# Substitutions in an antibody Fv against a DUF3606 domain-containing protein

The target was a DUF3606 domain-containing protein from an unclassified Phenylobacterium.

Target sequence: MRPDEPKSFDPHEPIDLRNPAKVREMTEKLDCSEDDLVEAVERVGPQPVAVAIFLGRSNALEIGA

Starting Fv, with heavy (HC) and light (LC) chains each numbered sequentially: VH: QITLKESGPTLVKPTQTLTLTCTFSGFSSTDEFVVFSWIRQPPGKALEWLALIFFNDVSFNNPSLKSRLTVTKDTSKNQVVLTMTNMDPVDTATYYCARSGINMRFDYWGQGTLVTVSS VL: DIQMTQSPSSLSTSVGDRVTITCRASQGIRKSLAWYQQKPGKAPKLLIYEASSLQSGVASRFSGSGSGTDFTFTISSLQPEDVATYFCQQTSGPPTTFGQGTKLEIK

Modelled complex:
């Protein structure tokens, strides 16, 4: 994916750790392991914005302040 | 225009509980991309991040102070409140309320309030 | 916690000179680094985010570079109004942490 092309992302859709396709999507987008994703969700809840902030990956979501 | 302002006591005795209020305006605290943080700076020393609270009221405290800190948000009053227990002279610092987006860069700060902890 | 170490702790130089300040993270933080300017009695002002991106309204003489663990902040030509303390911040995740600061003065 070129850096200037936005990827589809719904910041309102909670991360469903039981959905393998969603887990793969989020680990790829956030450049993290599944263990990292699970820990983040456990610590700050399943909202993608909160998880991205916890993991230091907010820029991967291309969401500005 | 976006503003944040800290209020609360400027002098606290050791062992007392500090309560600081951040009053904000010019944006909605339920915006999913808004994060509030409390940050302090002892005189002449580095900034220390204390805690954050997300739009959905989930909070995360600095582990080094975890049991002493509580952060809450009152959307109806446009306020974020920090409570810090068992104050000690080493907690003397200027306390800031700051806003960030999802990237934890703090683009808006309150003016800060100096809290002195002494007998 | 990710420790941030700045160098130098203080710097005195002349108007028009190039200023370089460095920041090292105790572990890799990719490009998750911000730089702030703080004048006495004031809250910090964000200058640079994501290691190299210039915050809106900030003069172009300020710049940043680096990734991983080693980061550099540069003022291309020092101006009198740039006298301040400068801090880095890792934004990789909570607890977010700050460098101890570099006090910049004019000779």
């Amino acid at each position: 994916m070129r850096p200037d092309e936005p990827k589809s992302f719904d910041p309102h859709e909670p991360i469903d750790l039981r959905n393998p396709a969603k887990v793969r999507e989020m680990t790829e987008k956030l450049d993290c392991s599944e263990d990292d994703l699970v820990e983040a969700v456990e610590r700050v809840g399943p909202q993608p914005v909160a998880v991205a902030i916890f993991l230091g990956r907010s820029n991967a979501l291309e969401i500005g302040a | 225009q976006i503003t944040l302002k800290e209020s609360g006591p400027t002098l606290v005795k050791p062992t007392q509980t500090l309560t600081l209020t951040c009053t904000f305006s010019g944006f909605s605290s339920t915006d999913e991309f808004v994060v509030f943080s409390w940050i302090r700076q002892p005189p002449g020393k580095a900034l220390e991040w204390l805690a954050l609270i997300f739009f959905n009221d989930v909070s995360f405290n600095n582990p080094s102070l975890k049991s002493r800190l509580t952060v809450t948000k009152d959307t109806s009053k446009n306020q974020v409140v920090l409570t810090m227990t068992n104050m000690d002279p080493v907690d003397t610092a200027t306390y800031y309320c700051a806003r960030s987006g999802i990237n934890m860069r703090f683009d808006y700060w309150g003016q800060g309030t100096l809290v002195t902890v002494s007998s | 916690d990710i420790q941030m170490t700045q160098s130098p702790s203080s710097l005195s130089t002349s108007v028009g000179d190039r200023v370089t300040i460095t920041c090292r993270a105790s572990q890799g933080i990719r490009k998750s680094l911000a730089w702030y300017q703080q004048k006495p009695g004031k809250a910090p002002k964000l200058l640079i985010y994501e290691a190299s991106s210039l915050q809106s309204g900030v003069a172009s003489r300020f710049s940043g570079s680096g990734s991983g663990t080693d980061f550099t902040f540069t003022i291309s030509s020092l101006q009198p109004e740039d006298v301040a303390t400068y801090f880095c911040q890792q934004t990789s995740g909570p607890p977010t942490t700050f460098g101890q600061g570099t006090k910049l003065e004019i000779k």

All structures and effects on binding were computed rather than measured.

## The heavy-chain loops and their light-chain neighbours

The first variant carried histidine in place of HC Phe33 (CDR-H1) and phenylalanine in place of HC Val58 (CDR-H2). Its predicted grip on the target was looser than that of the starting design, which remained the baseline. Neither Fv could be placed reliably on the target, so contacts offered no explanation.

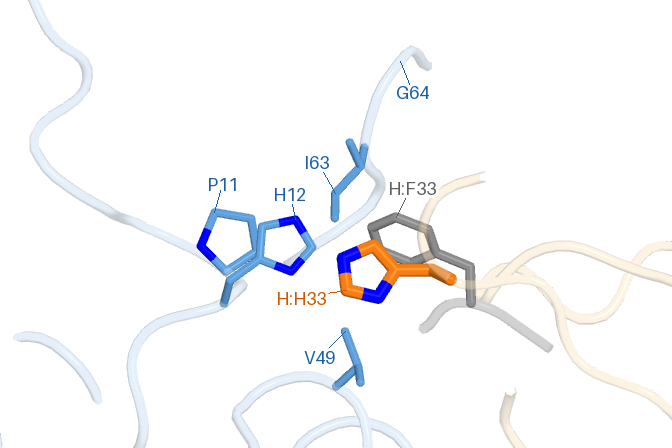
Histidine (orange) in place of HC Phe33 (gray), with target Pro11, His12, Val49 and Ile63 among the residues in blue. These views use one predicted model apiece and draw its polar contacts as dashes; the discussion ignores those that don't recur across predictions.

Arginine in place of HC Glu32 (CDR-H1) was paired with alanine in place of HC Phe60 (CDR-H2). Of the baseline and this variant, the better predicted binder was the baseline. The pair reversed a charge and removed an aromatic ring, but the binding mode remained uncertain.

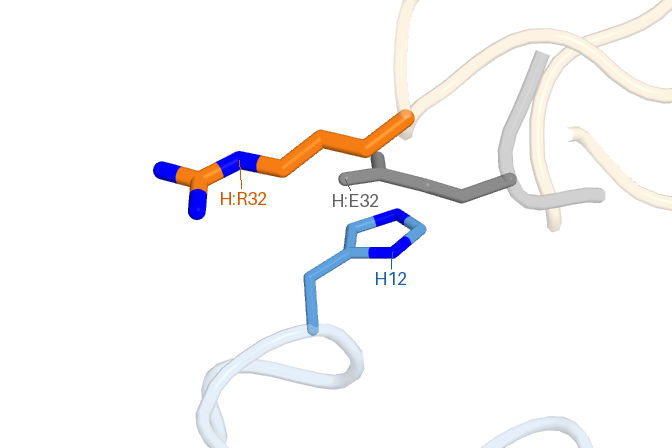
Arginine in place of HC Glu32, with target His12.

Leucine in place of HC Ile102 (CDR-H3), with asparagine in place of LC Gly93 (CDR-L3), was predicted to hurt binding. One substitution moved a side-chain branch and the other restricted a flexible backbone; no dependable structure showed which mattered.

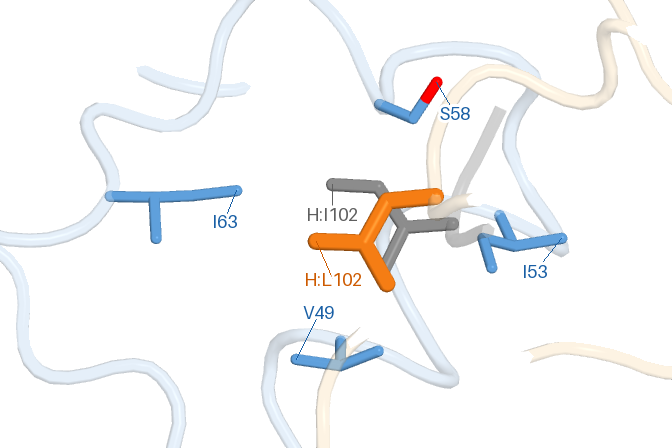
Leucine in place of HC Ile102, with target Val49, Ile53, Ser58 and Ile63.

With arginine in place of HC Glu32 and leucine in place of HC Phe54 (CDR-H2), the modelled grip was looser than before, and the orientation was still unresolved. Both variants bearing HC Arg32 had fared worse, but each also lacked a phenylalanine, so the charge reversal could not be singled out.

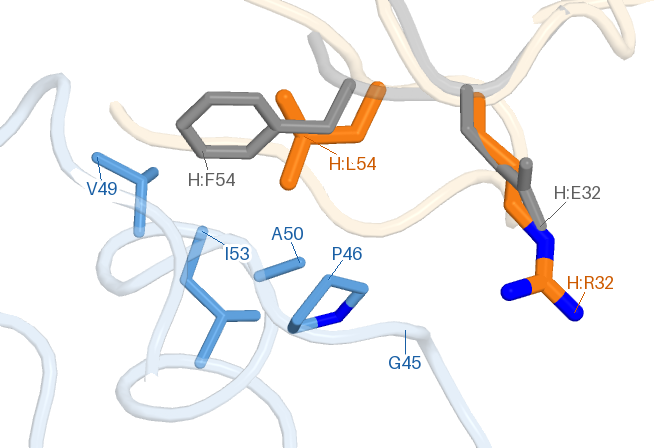
Arginine in place of HC Glu32 and leucine in place of HC Phe54, with the old binder laid onto the new pose beside target Gly45, Pro46, Val49, Ala50 and Ile53.

Leucine in place of HC Phe33 was combined with isoleucine in place of HC Val35, both in CDR-H1. Between baseline and variant, neither was the better predicted binder. These exchanges preserved hydrophobic character, left the pose undefined and were not retained.

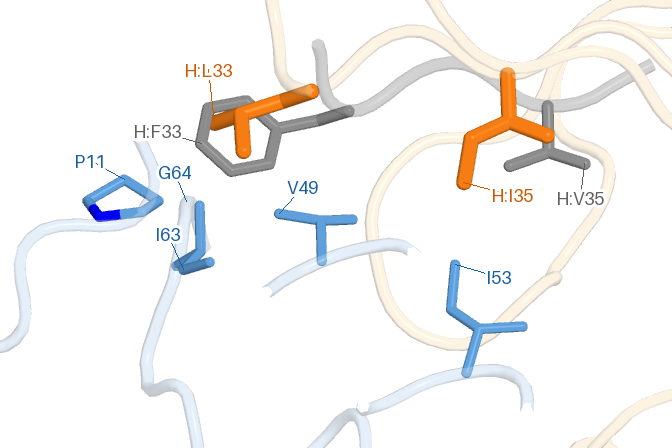
Leucine in place of HC Phe33 and isoleucine in place of HC Val35, with target Pro11, Val49, Ile53 and Ile63.

Valine in place of HC Phe55 (CDR-H2), with serine in place of HC Gly101 (CDR-H3), was neutral for computed binding. Removing a ring from one loop and adding a hydroxyl to another yielded no reliable complex, and the baseline stood.

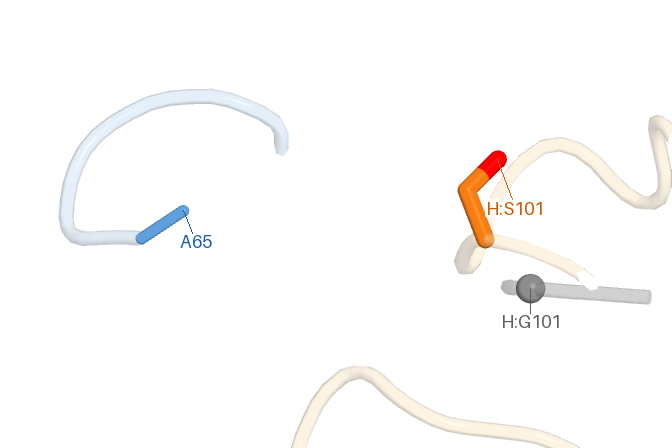
Serine in place of HC Gly101, with target Ala65.

With serine in place of LC Arg30 (CDR-L1) alone, the expected grip was no tighter or looser than before. The positive charge appeared dispensable in this poorly positioned Fv, and the substitution was not adopted.

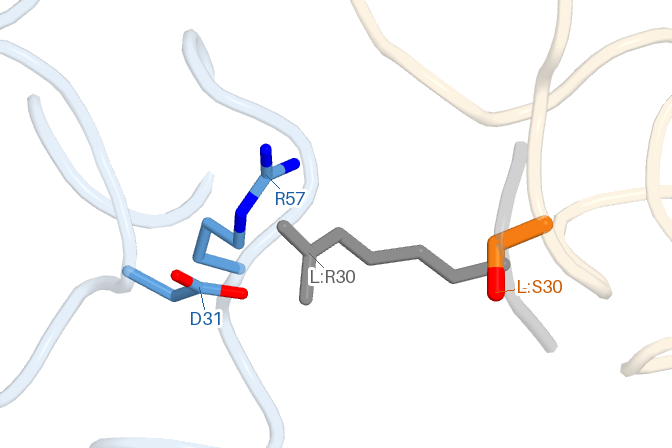
Serine in place of LC Arg30, with target Asp31 and Arg57.

Proline in place of HC Phe33 accompanied phenylalanine in place of HC Ile102. Of the two designs, the baseline was predicted to bind better. Proline may have constrained CDR-H1, or the larger ring crowded CDR-H3, but no trustworthy pose supported either reading.

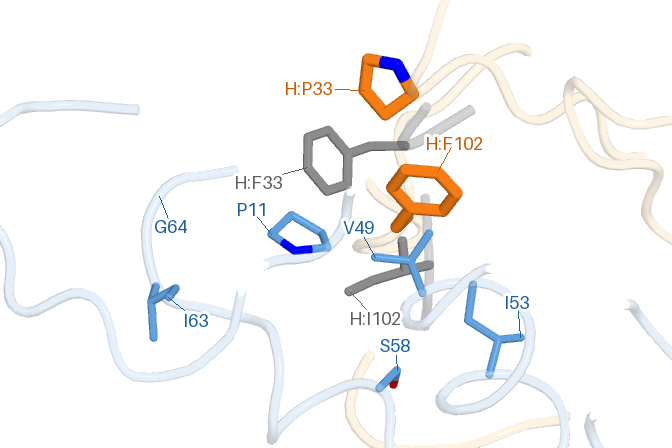
Phenylalanine in place of HC Ile102 and proline in place of HC Phe33, with target Pro11, Val49, Ile53, Ser58 and Ile63.

## The target surface around Phe54 and Gly56

Tyrosine in place of HC Gly101, with asparagine in place of LC Ser32 (CDR-L1), was predicted to help binding greatly, and this variant became the baseline. The Fv now adopted a defined pose, in which LC Asn32 hydrogen-bonded to the backbone of target Gly56. An amide reaches farther than a serine hydroxyl and may have anchored that target loop. HC Tyr101 made no persistent target contact, although replacing glycine could have stiffened CDR-H3. The two contributions could not be separated.

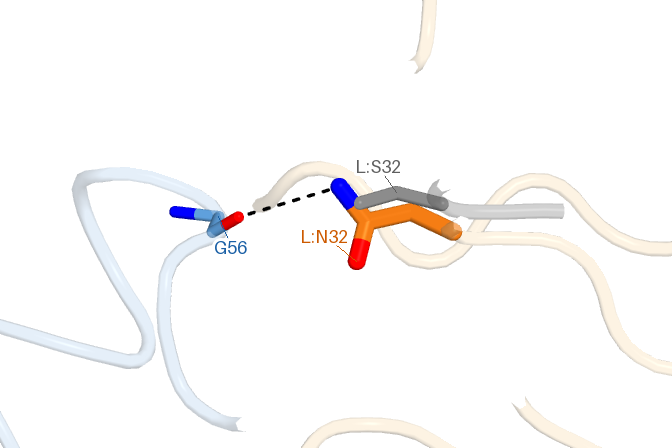
Asparagine in place of LC Ser32, with target Gly56.

With arginine in place of HC Phe60, the predicted grip was looser than before, and the baseline was kept. Phenylalanine had rested against target Arg43 and Phe54. Arginine still lay against target Phe54 and hydrogen-bonded to its backbone, but left Arg43. The pose shifted, adding packing elsewhere, including HC Val58 against target Arg43, while breaking the hydrogen bond from the HC Ile102 backbone to target Ser58. A positive side chain was plausibly ill suited to a site bordered by a target arginine.

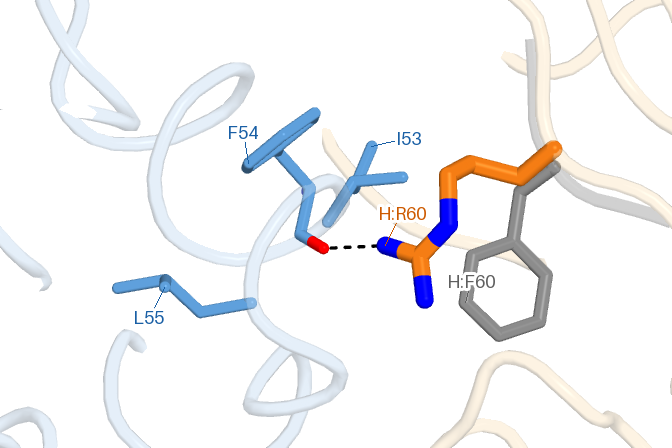
Arginine in place of HC Phe60, with the old binder laid onto the new pose beside target Ile53, Phe54 and Leu55.

## CDR-H3 and the target's C-terminal loop

Tryptophan in place of HC Phe33 was paired with asparagine in place of HC Ile102. Neither baseline nor variant was the better modelled binder, so the baseline stood. HC Phe33 had contacted target Pro11, His12 and Val49, whereas tryptophan met Val49 and Leu61. HC Ile102 had packed against target Ser58 and Glu62; asparagine hydrogen-bonded to both, but the salt bridge between HC Arg105 and target Glu62 disappeared. Gains and losses may have cancelled.

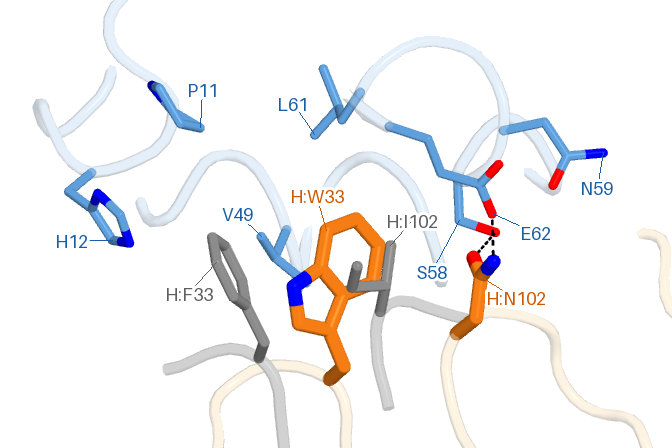
Asparagine in place of HC Ile102 and tryptophan in place of HC Phe33, with target Pro11, His12, Val49, Ser58, Leu61 and Glu62.

Tyrosine in place of both HC Ile102 and LC Pro94 (CDR-L3) was predicted to hurt binding severely, and the variant was discarded. Isoleucine had engaged target Ser58 and Glu62, and proline had lain against target Phe54, but the Fv now lacked a defined pose. Added bulk at either site, or the loss of proline's rigidity, could have been responsible.

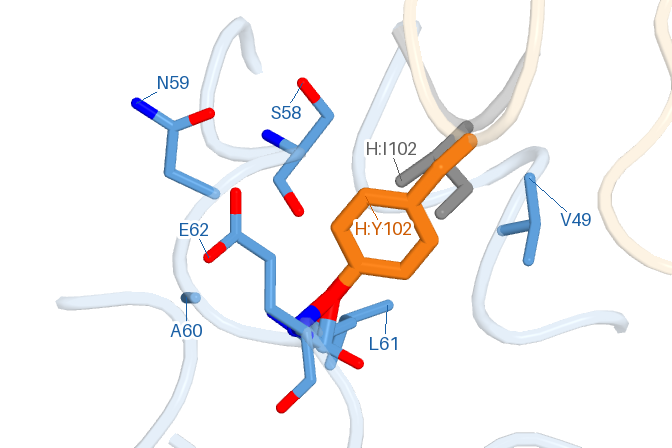
Tyrosine in place of HC Ile102, with target Val49 and Ser58 through Glu62.

With glycine in place of HC Ile102 alone, the computed grip was far tighter than before, making this the new baseline. Isoleucine's packing and backbone hydrogen bond gave way to glancing contacts with target Val49, Ile53, Ser58 and Glu62, and HC Glu32 lost contact with target His12. The contacts therefore did not explain the gain. Glycine may have relieved crowding or backbone strain, consistent with the lack of improvement in the paired variants bearing leucine, phenylalanine, asparagine or tyrosine here.

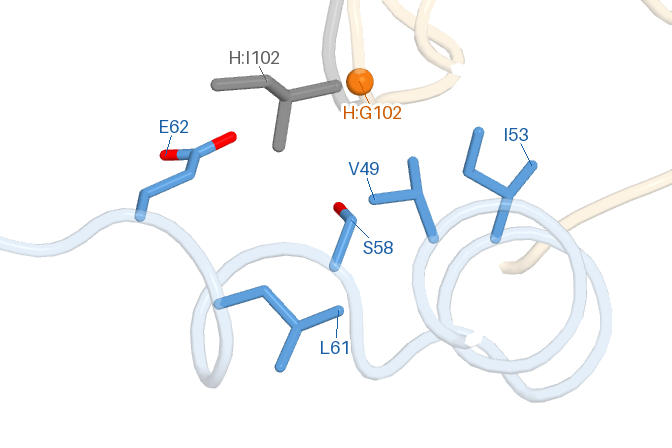
Glycine in place of HC Ile102, with target Val49, Ile53, Ser58, Leu61 and Glu62.

## CDR-H2, CDR-L1 and the target's arginines

Leucine in place of HC Phe60 was combined with serine in place of LC Arg30. Of the baseline and this variant, the better predicted binder was the variant, and both substitutions were carried forward. HC Phe60 had contacted target Arg43, Val44 and Phe54; the smaller leucine kept only Phe54. LC Arg30 had formed a salt bridge with target Asp31 but also pressed against the like-charged target Arg57, whereas serine made no lasting contact.

The pose shifted, bringing HC Phe33 and Tyr101 onto target Ile63 and the HC Ser59 backbone into a hydrogen bond with target Arg43. LC Asn32 and Ser92 lost their bonds to target Gly56. Reduced repulsion and a better seating may both have contributed, but neither substitution could be credited alone, particularly as LC Ser30 had been neutral in the starting design.

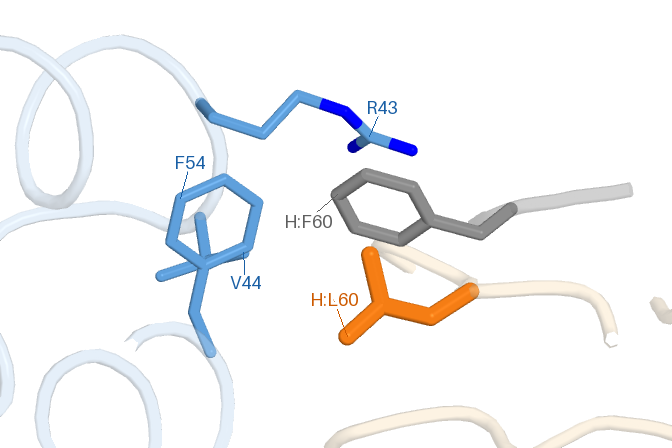
Leucine in place of HC Phe60, with target Arg43, Val44 and Phe54.

Leucine in place of HC Phe55, with tyrosine in place of HC Ser59 (CDR-H2), was predicted to hurt binding, leaving the baseline unchanged. Leucine lost the ring's packing against target Gln47, while tyrosine merely preserved the backbone bond to target Arg43. Some packing appeared elsewhere, but HC Asn103 lost its hydrogen bond to target Ile63, and HC Met104 and LC Asn32 no longer packed against target Ser58 and Asn59, respectively. The cost may thus have extended to the target's C-terminal loop.

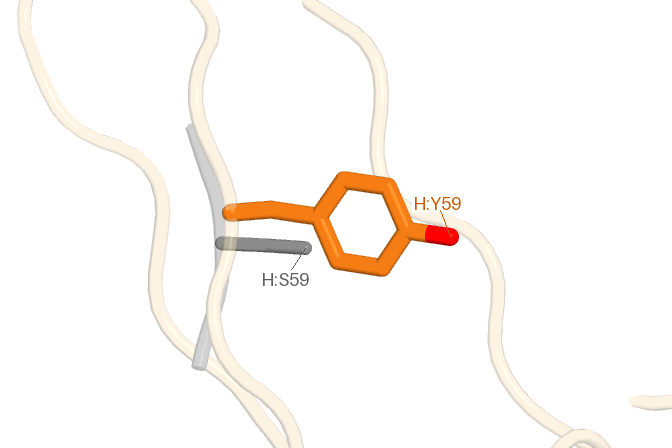
Tyrosine in place of HC Ser59, with no target residue near enough to be drawn.

## The interface as a whole

The best design combined HC Leu60, Tyr101 and Gly102 with LC Ser30 and Asn32. It had a confidently modelled interface and was predicted to bind far better than the starting Fv.

Its sequence was: VH: QITLKESGPTLVKPTQTLTLTCTFSGFSSTDEFVVFSWIRQPPGKALEWLALIFFNDVSLNNPSLKSRLTVTKDTSKNQVVLTMTNMDPVDTATYYCARSYGNMRFDYWGQGTLVTVSS VL: DIQMTQSPSSLSTSVGDRVTITCRASQGISKNLAWYQQKPGKAPKLLIYEASSLQSGVASRFSGSGSGTDFTFTISSLQPEDVATYFCQQTSGPPTTFGQGTKLEIK

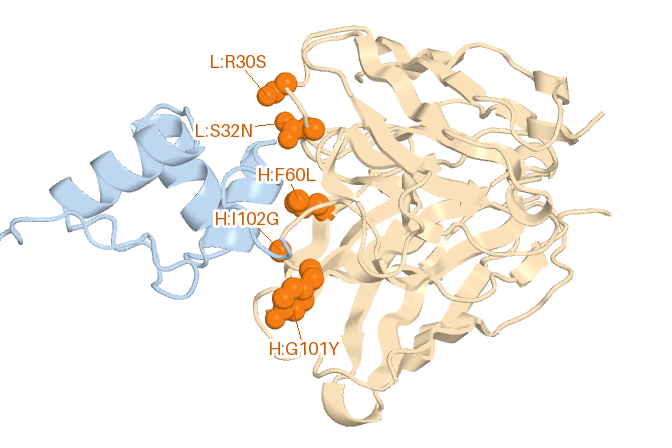
The final complex, with the target pale blue, the binder pale orange and side chains differing from the start as orange spheres.

The predictions favored nonpolar side chains against the target's helices. HC Phe54 covered target Val44, Ala50 and Ile53; HC Val58 and Leu60 met target Val44 and Phe54, respectively; and HC Met104 and LC Pro94 shared target Ile53. Aromatic rings reached the adjoining loops, with HC Phe55 against target Gln47 and HC Phe33 and Tyr101 against target Ile63.

Along the C-terminal loop, the favored design supplied hydrogen-bonding partners: LC Asn32 and Thr91 for target Asn59, the LC Ser92 backbone for target Arg57 and Ser58, and HC Asn103 and Arg105 for the backbones of target Ile63 and Gly64.

The clearest predicted preferences, each from a single substitution, were for glycine at HC 102 and against arginine at HC 60. Paired substitutions argued more tentatively for a small, uncharged residue at LC 30, for keeping HC Phe55 and LC Pro94, and for avoiding aromatic bulk at HC 102.